User: What is the target, and where does the binder sit?

Target sequence: MSTLLVLTFDNKTGARVMVDQVQTLQRQQLITLADAATVIRQEDGRIKIKQLNNLVGAGAFGGAFWGLFVGTLFWSSWLDPAKADCAPPKTPNCGLDEAFMLEVHSAIKAGYSALFMIVAYVANEEVYVTLAENTATFQKAYLSPESEAMLSEAFGVVEEF

Starting minibinder: DISFSLIFNFSVEYALLYRRGASEEEYEKFVKEMEKYFGKEIAKPLLDYIKSVLKEFDEERRQ

Co-folded model of the target and the binder:
């Protein structure tokens, strides 16, 4: 069972500083990350995404997942077309709901940074309390085993060639 | 209103098609579904973005 965490900071350096704290917690085996990335939202609204290879190596899902997920949150070309009469699309359900994604979108303003993490293991709930300190917002979403499997199929490391 | 979850779900579906080497017919069906929901004005640039991300990171994985 994996958890997606999003920690936001009201400056462009906060996410990078938090990576040091997370690295310490991981060395102490208090948290285990399956994947991670940082996001900086520039003053002009543009987004920089960096997968944290030093912290997680290749990661469970990798940079394409982060590019598409974060890109979805900040695609400023989205207009709201009045298409309310369409049948629901037959797309895979990845398990990340609209309310969570809207909260993350709203939390990361221009000049902010964020740390996104897929957490495979946490030793206790106090770890989350510690991580939430000194953040502007803290968002958490549970990934069902079905959603995990779908994302791994779409993005995961290809098994041995 | 922005439908983040639906946009991301379409992105995941395209990634699945891309990874398995889907047929031209399967890709055409996917594009038609995107156009039905988003309209061509939004579907085209969204698909181009999805393709660019997958191409960029596919090249990085191969190193």
């Amino acid at each position: 069972m994996s958890t997606l965490l999003v920690l936001t900071f009201d400056n462009k350096t906060g996410a990078r500083v938090m990576v040091d704290q997370v690295q310490t917690l991981q060395r102490q085996q208090l948290i285990t990350l399956a994947d991670a990335a940082t996001v900086i939202r520039q003053e002009d609204g543009r987004i920089k995404i960096k997968q944290l290879n030093n912290l997680v190596g290749a990661g469970a899902f990798g940079g394409a997942f982060w590019g598409l997920f974060v890109g979805t949150l900040f695609w400023s070309s989205w207009l709201d077309p009045a298409k309310a009469d369409c049948a629901p699309p037959k797309t895979p359900n990845c398990g990340l709901d609209e309310a969570f994604m809207l909260e993350v979108h709203s939390a990361i303003k221009a000049g902010y940074s964020a740390l996104f993490m897929i957490v495979a293991y946490v030793a206790n709930e106090e770890v989350y309390v510690t991580l939430a300190e000194n953040t502007a917002t803290f968002q958490k979403a549970y990934l069902s085993p079905e959603s995990e499997a779908m994302l791994s199929e779409a993005f995961g490391v290809v098994e041995e060639f | 209103d922005i439908s983040f979850s639906l946009i991301f779900n379409f992105s995941v579906e395209y990634a699945l098609l891309y990874r398995r080497g889907a047929s031209e017919e399967e890709y055409e069906k996917f594009v038609k579904e995107m156009e039905k929901y988003f309209g061509k004005e939004i579907a085209k640039p969204l698909l181009d973005y999805i393709k660019s991300v997958l191409k960029e990171f596919d090249e990085e994985r191969r190193q």

Model: It is a DUF1269 domain-containing protein from an Anaerolineales bacterium. The site is largely hydrophobic, spanning target helices around Leu68, Met101 and Phe155, plus a loop around Pro92. The binder faces it mainly with its first and third helices. All structures and binding outcomes here are computed, not measured.

User: The first trial is L16S/I42P. Binder Leu16 touches target Glu153 and Ala154, and binder Ile42 touches target Leu79 and Pro81. Is this a stronger or weaker candidate?

Model: Neither; it is predicted to match the start. Ser16 keeps target Ala154 and Pro42 grazes target Leu79, so the lost packing seems dispensable.

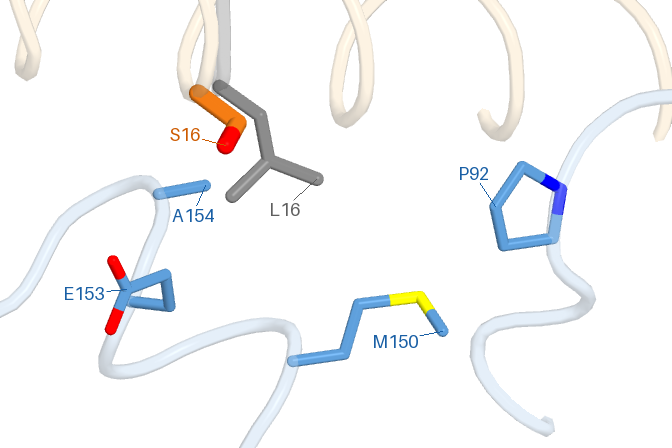
L16S near target Glu153 and Ala154, with the old side chain gray, the new one orange and target residues blue. The close-ups each come from a single predicted structure, whose polar contacts are dashed; the text follows the consensus of the predictions, so the two can differ.

User: In V12F/Y49L/F57V, Val12 touches target Met150, Tyr49 meets target Gly71 and Trp75 and hydrogen-bonds to Gly67's backbone, and Phe57 covers target Gly63 and Ala64. Does binding strengthen?

Model: No, predicted binding gets far weaker, and no reliable arrangement emerges. Crowding at binder position 12 or losing aromatic rings could be responsible.

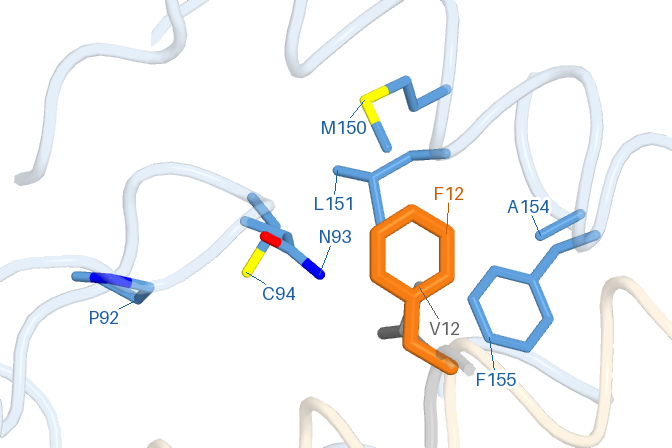
V12F near target Met150 and Leu151.

User: Binder Ser5 hydrogen-bonds to target Glu98 through both backbone and side chain. Would S5E leave binding unaffected?

Model: Yes, essentially, in the prediction. Glu5 puts a like charge near target Glu98, but the backbone bond survives, which may be enough.

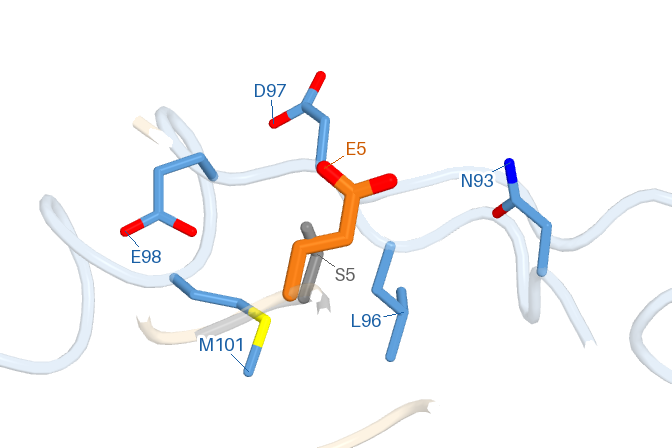
S5E near target Asp97 and Glu98.

User: Binder Ile50 rests against target Leu68. Does I50K hurt or help?

Model: It hurts predicted binding. Lys50 still reaches that leucine, but a charge probably suits this greasy patch poorly.

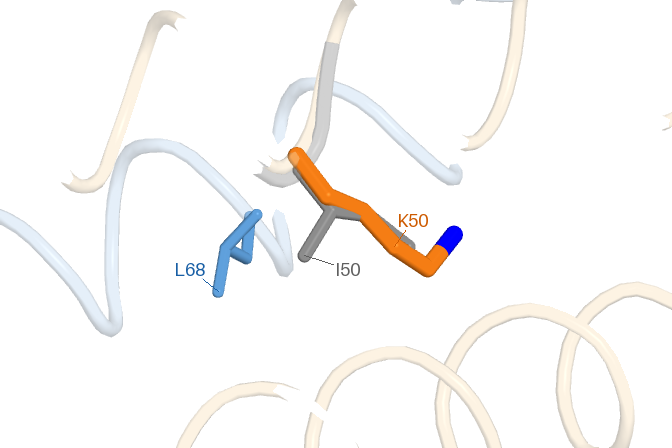
I50K beside target Leu68.

User: Binder Phe57 lies over target Gly63 and Ala64. True or false: F57H changes binding very little.

Model: False; predicted binding improves, making this the current lead. His57 touches the same residues, so contacts don't explain the gain. A smaller, more polar ring may suit this spot.

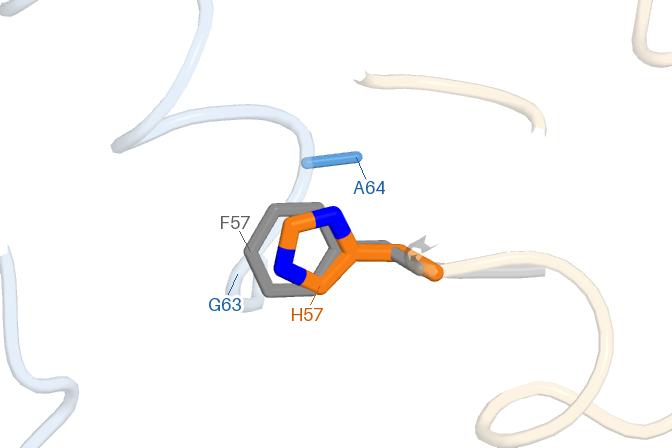
F57H beside target Gly63 and Ala64.

User: Binder Ile7 contacts target Thr72. What affinity change is expected for I7L?

Model: None to speak of is predicted. Leu7 adds target Trp75 while binder Phe4 and Phe8 lose that threonine, perhaps an even trade.

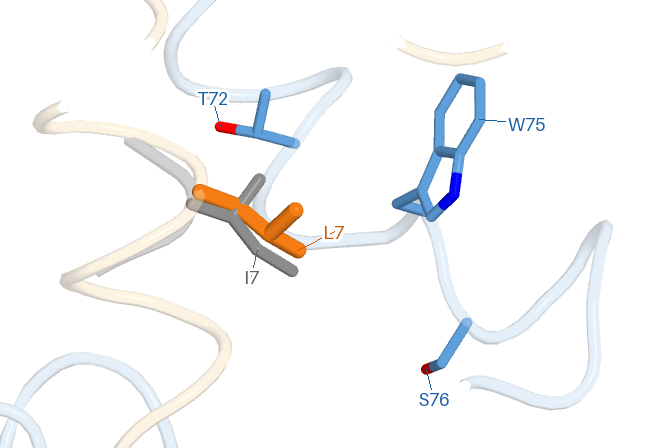
I7L near target Thr72 and Trp75.

User: Next is F8A/E13S/E33N. Phe8 nestles among target Phe65, Leu68, Phe69, Thr72, Cys94 and Leu151; Glu13 touches target Pro92; Glu33 grazes target Pro89 and Lys90. Stronger or weaker?

Model: Weaker, the prediction suggests. Ala8 reaches only target Met101, while Ser13 and Asn33 touch the target loop. Emptying the hydrophobic pocket is the likeliest cause, though it isn't isolated.

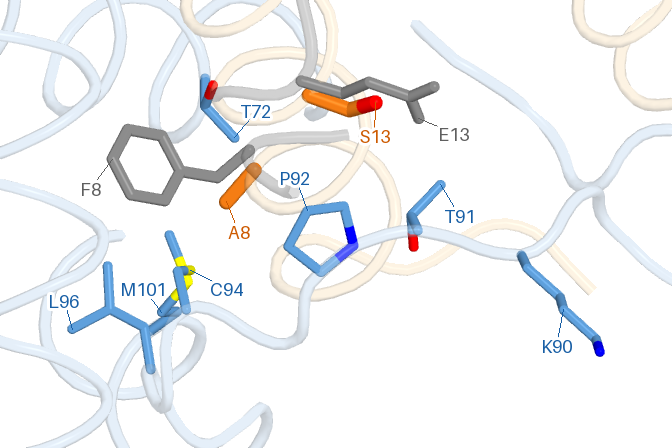
F8A/E13S near target Thr72, Pro92 and Met101.

User: In E33V/I42S/V53A, Glu33 and Ile42 only brush target loops, while Val53 contacts target Ala64, Gly67 and Leu68. Does the hold strengthen?

Model: No, modelled binding gets far weaker and the binder shifts. Val33 and Ser42 make no lasting contact, and Ala53 keeps only target Leu68. Lost packing between the helices may contribute.

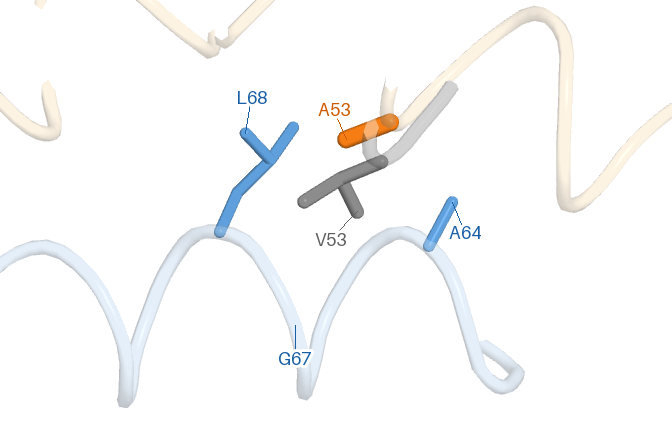
V53A near target Ala64, Gly67 and Leu68.

User: V53G/R61L replaces that same valine, plus Arg61, which skims target Phe155 and Gly156. Is binding unaffected?

Model: No, it is predicted to drop. Leu61 gains target Ala64 and Phe155, but Gly53 hardly reaches the target. Glycine removes packing and tends to destabilize helices, either of which could matter.

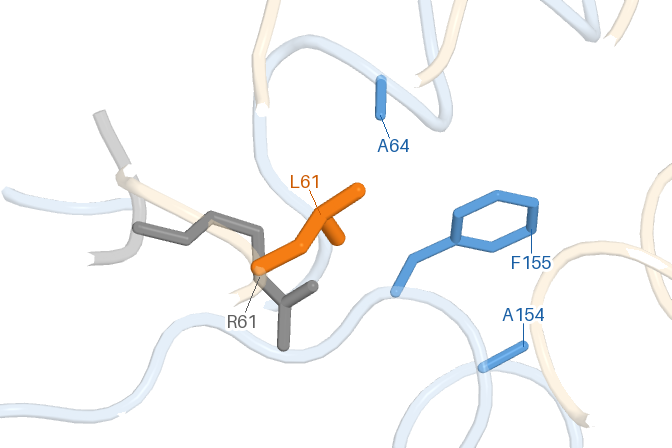
R61L near target Ala64 and Phe155, with the old binder laid onto the new pose.

User: Binder Phe4 touches target Thr72, Leu73, Glu98, Met101, Leu102 and His105. Does F4L hurt or help?

Model: Neither, by prediction. Leu4 keeps target Thr72, Met101, Leu102 and the backbone bond to Glu98, so the ring appears optional.

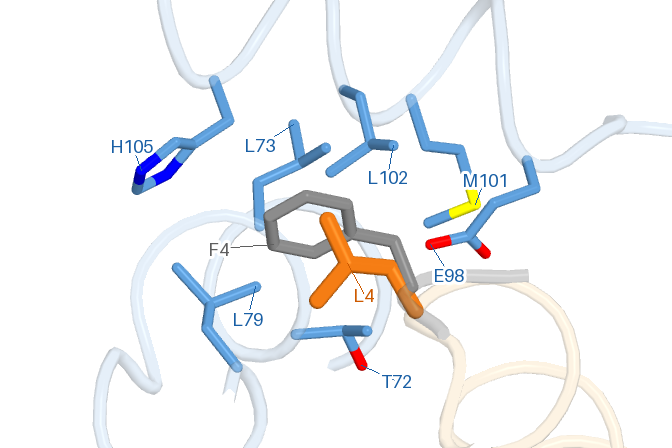
F4L near target Met101 and Leu102.

User: F4I/S5D/A15R replaces Phe4 and Ser5, both bonded to target Glu98, and Ala15, which touches target Phe155. True or false: binding changes very little.

Model: False; predicted binding deteriorates sharply, with no dependable placement. Arginine may not fit where alanine sat, though the branched Ile4 or acidic Asp5 could share the blame.

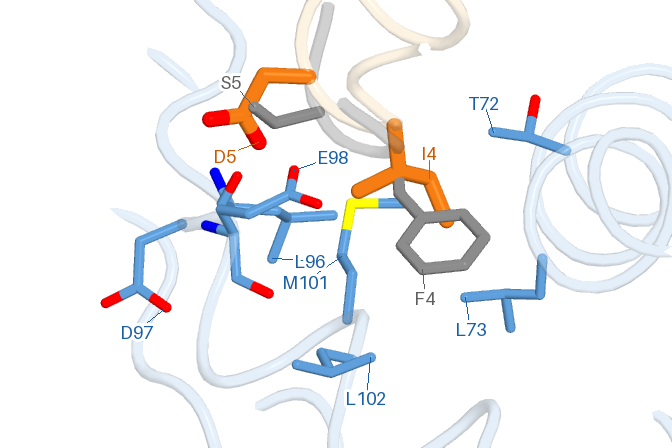
F4I/S5D near target Glu98 and Met101, with the variant laid onto the earlier design's pose.

User: Binder Leu46 leans on target Trp75. What affinity change is expected for L46Y?

Model: Hardly any is predicted, so it isn't kept. Tyr46 hydrogen-bonds to target Thr72 and trades Trp75 for Trp78, with no apparent net benefit.

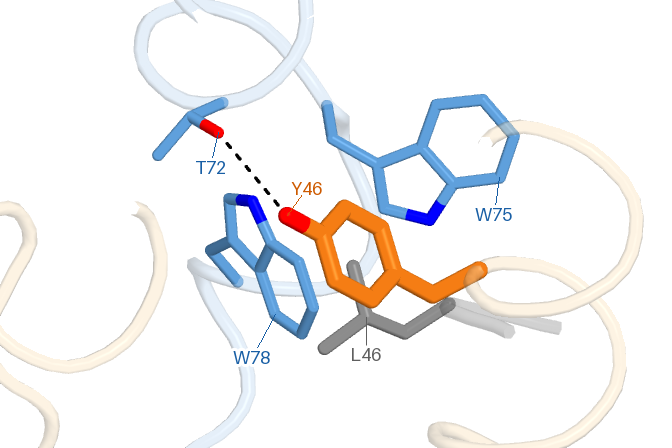
L46Y near target Thr72, Trp75 and Trp78.

User: L46Y/Y49F replaces that leucine and also Tyr49, which touches target Gly71 and bonds to Gly67's backbone. Stronger or weaker?

Model: Stronger, it is predicted, and both substitutions enter the current lead. Tyr46 bonds to target Thr72, while Phe49 lies against target Leu68, Gly71 and Trp75. Since L46Y alone is neutral, removing the hydroxyl at 49 makes the difference here, perhaps letting both rings settle.

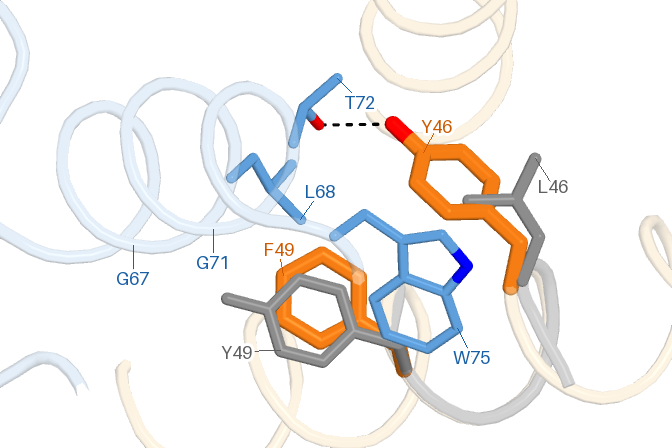
L46Y/Y49F near target Leu68, Gly71, Thr72 and Trp75.

User: In D1S/F4L/E13R, Asp1 grazes target Ala82, Phe4 sits by target Met101 and Leu102, and Glu13 touches target Pro92. Does binding strengthen?

Model: Yes, in the prediction, and this becomes the current lead. Ser1 brushes target Pro81, Leu4 retains Met101 and Leu102, and Arg13 meets target Thr91. Shedding negative charge may suit a site bearing acidic residues, but no substitution can be credited individually.

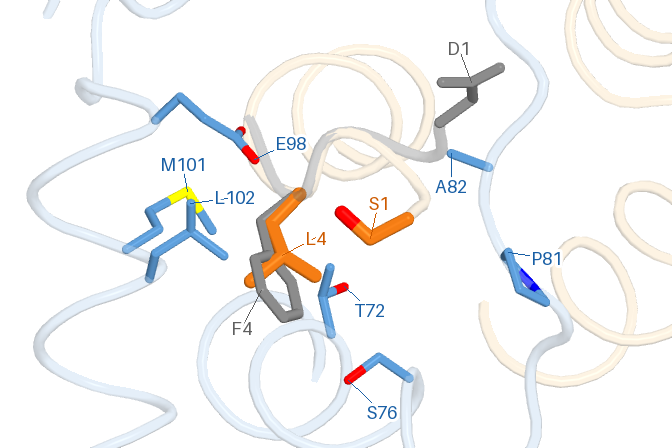
D1S/F4L near target Pro81, Met101 and Leu102.

User: In R19L/P45Q, Arg19 hydrogen-bonds to the backbone of target Ser152, Glu153 and Gly156, while Pro45 skims target Trp75. Is binding unaffected?

Model: No, predicted binding drops steeply. Gln45 still skims the tryptophan, but Leu19 merely touches target Ala154. Arginine probably caps the exposed carbonyls at this target helix's end, which leucine cannot do.

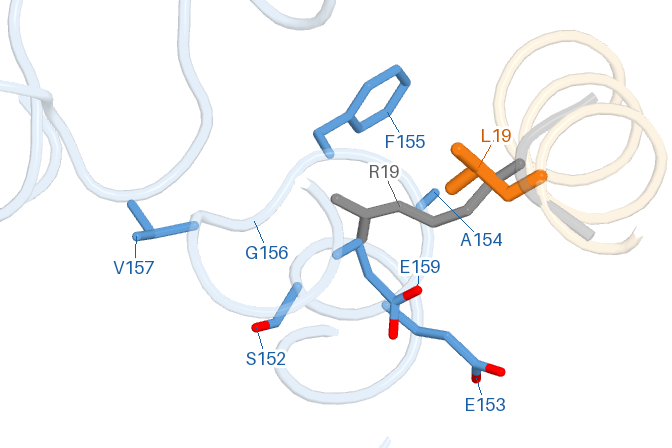
R19L near target Ser152, Glu153 and Gly156.

User: Binder Tyr46 touches and hydrogen-bonds to target Thr72. Does Y46F hurt or help?

Model: It hurts predicted binding. Phe46 loses that bond and contacts target Trp75 instead. The hydroxyl thus seems valuable alongside binder Phe49, even though L46Y alone brings no gain.

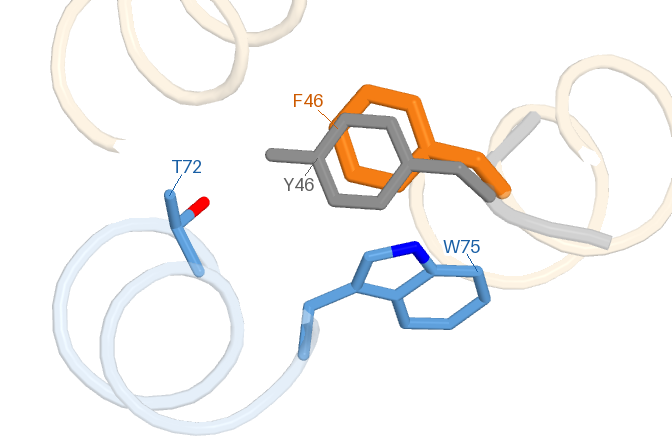
Y46F near target Thr72 and Trp75.

User: Binder Ile7 now only grazes target Thr72. True or false: I7L changes binding very little in this background.

Model: True, as modelled. Leu7 lightly touches target Thr72 and Trp75, suggesting a peripheral position that accepts either side chain.

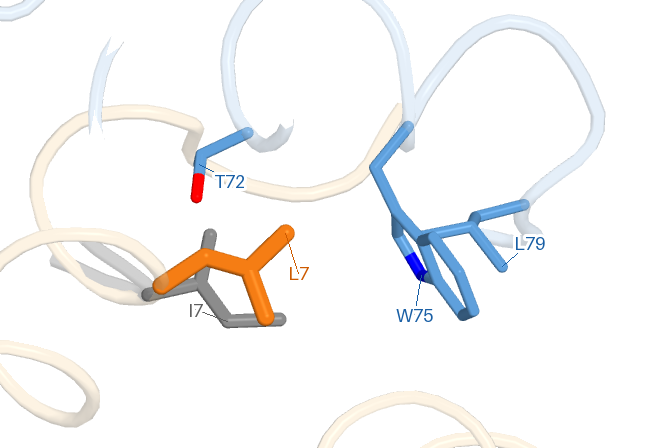
I7L near target Thr72, Trp75 and Leu79.

User: In L4K/F49K, Leu4 contacts target Met101 and Leu102, and Phe49 covers target Leu68, Gly71 and Trp75. What affinity change is expected?

Model: A decrease is predicted. Lys4 adds contacts, including a hydrogen bond to target Leu73's backbone, but Lys49 keeps only target Trp75. Losing the ring and placing charges on hydrophobic surfaces probably outweigh those additions.

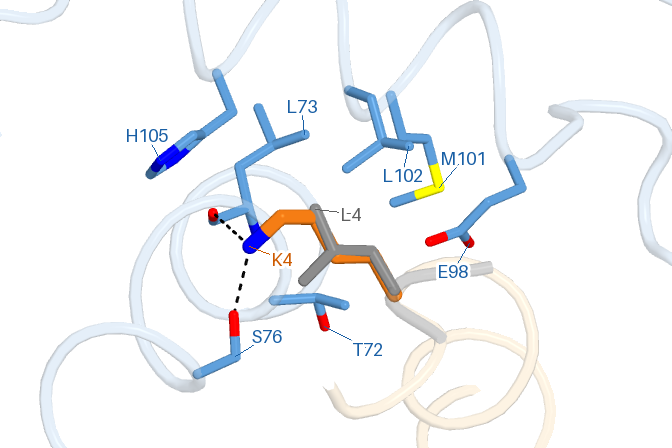
L4K near target Leu73, Met101 and Leu102.

User: Which design comes out best overall?

Model: The one carrying D1S/F4L/E13R/L46Y/Y49F/F57H. It is predicted to bind far better than the start, with a confidently modelled interface.

Final sequence: SISLSLIFNFSVRYALLYRRGASEEEYEKFVKEMEKYFGKEIAKPYLDFIKSVLKEHDEERRQ

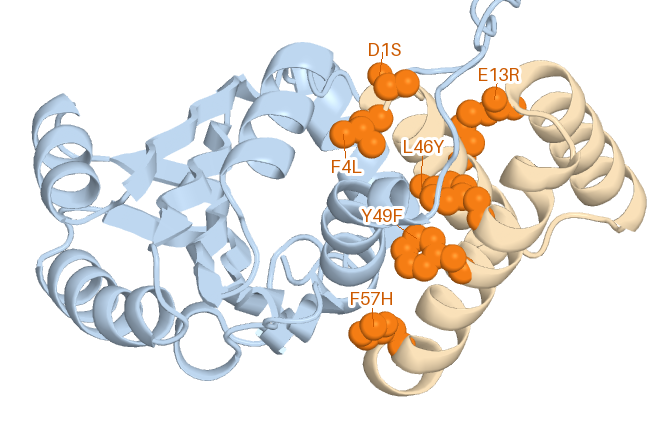
The final complex, with the target pale blue, the binder pale orange and side chains that differ from the start as orange spheres.

User: What does this target want from a binder?

Model: On the binder's first helix, the predictions favor leucine or phenylalanine at 4 against target Met101 and Leu102, Phe8 in the hydrophobic pocket, compact residues at 12 and 15, and Arg19 bonding to the backbone around target Glu153.

On the third helix, they favor Tyr46 bonded to target Thr72 and paired with Phe49, hydrophobic Ile50 and Val53 against target Leu68, and His57 over target Gly63 and Ala64. Binder positions 5, 7 and 16 tolerate some change.

They disfavor lysine at binder position 50 and losing the hydroxyl at 46. Less certainly, because these changes come in combinations, they argue against shrinking 8 or 53, enlarging 12 or 15, removing the ring at 49, or replacing Arg19 with a nonpolar residue.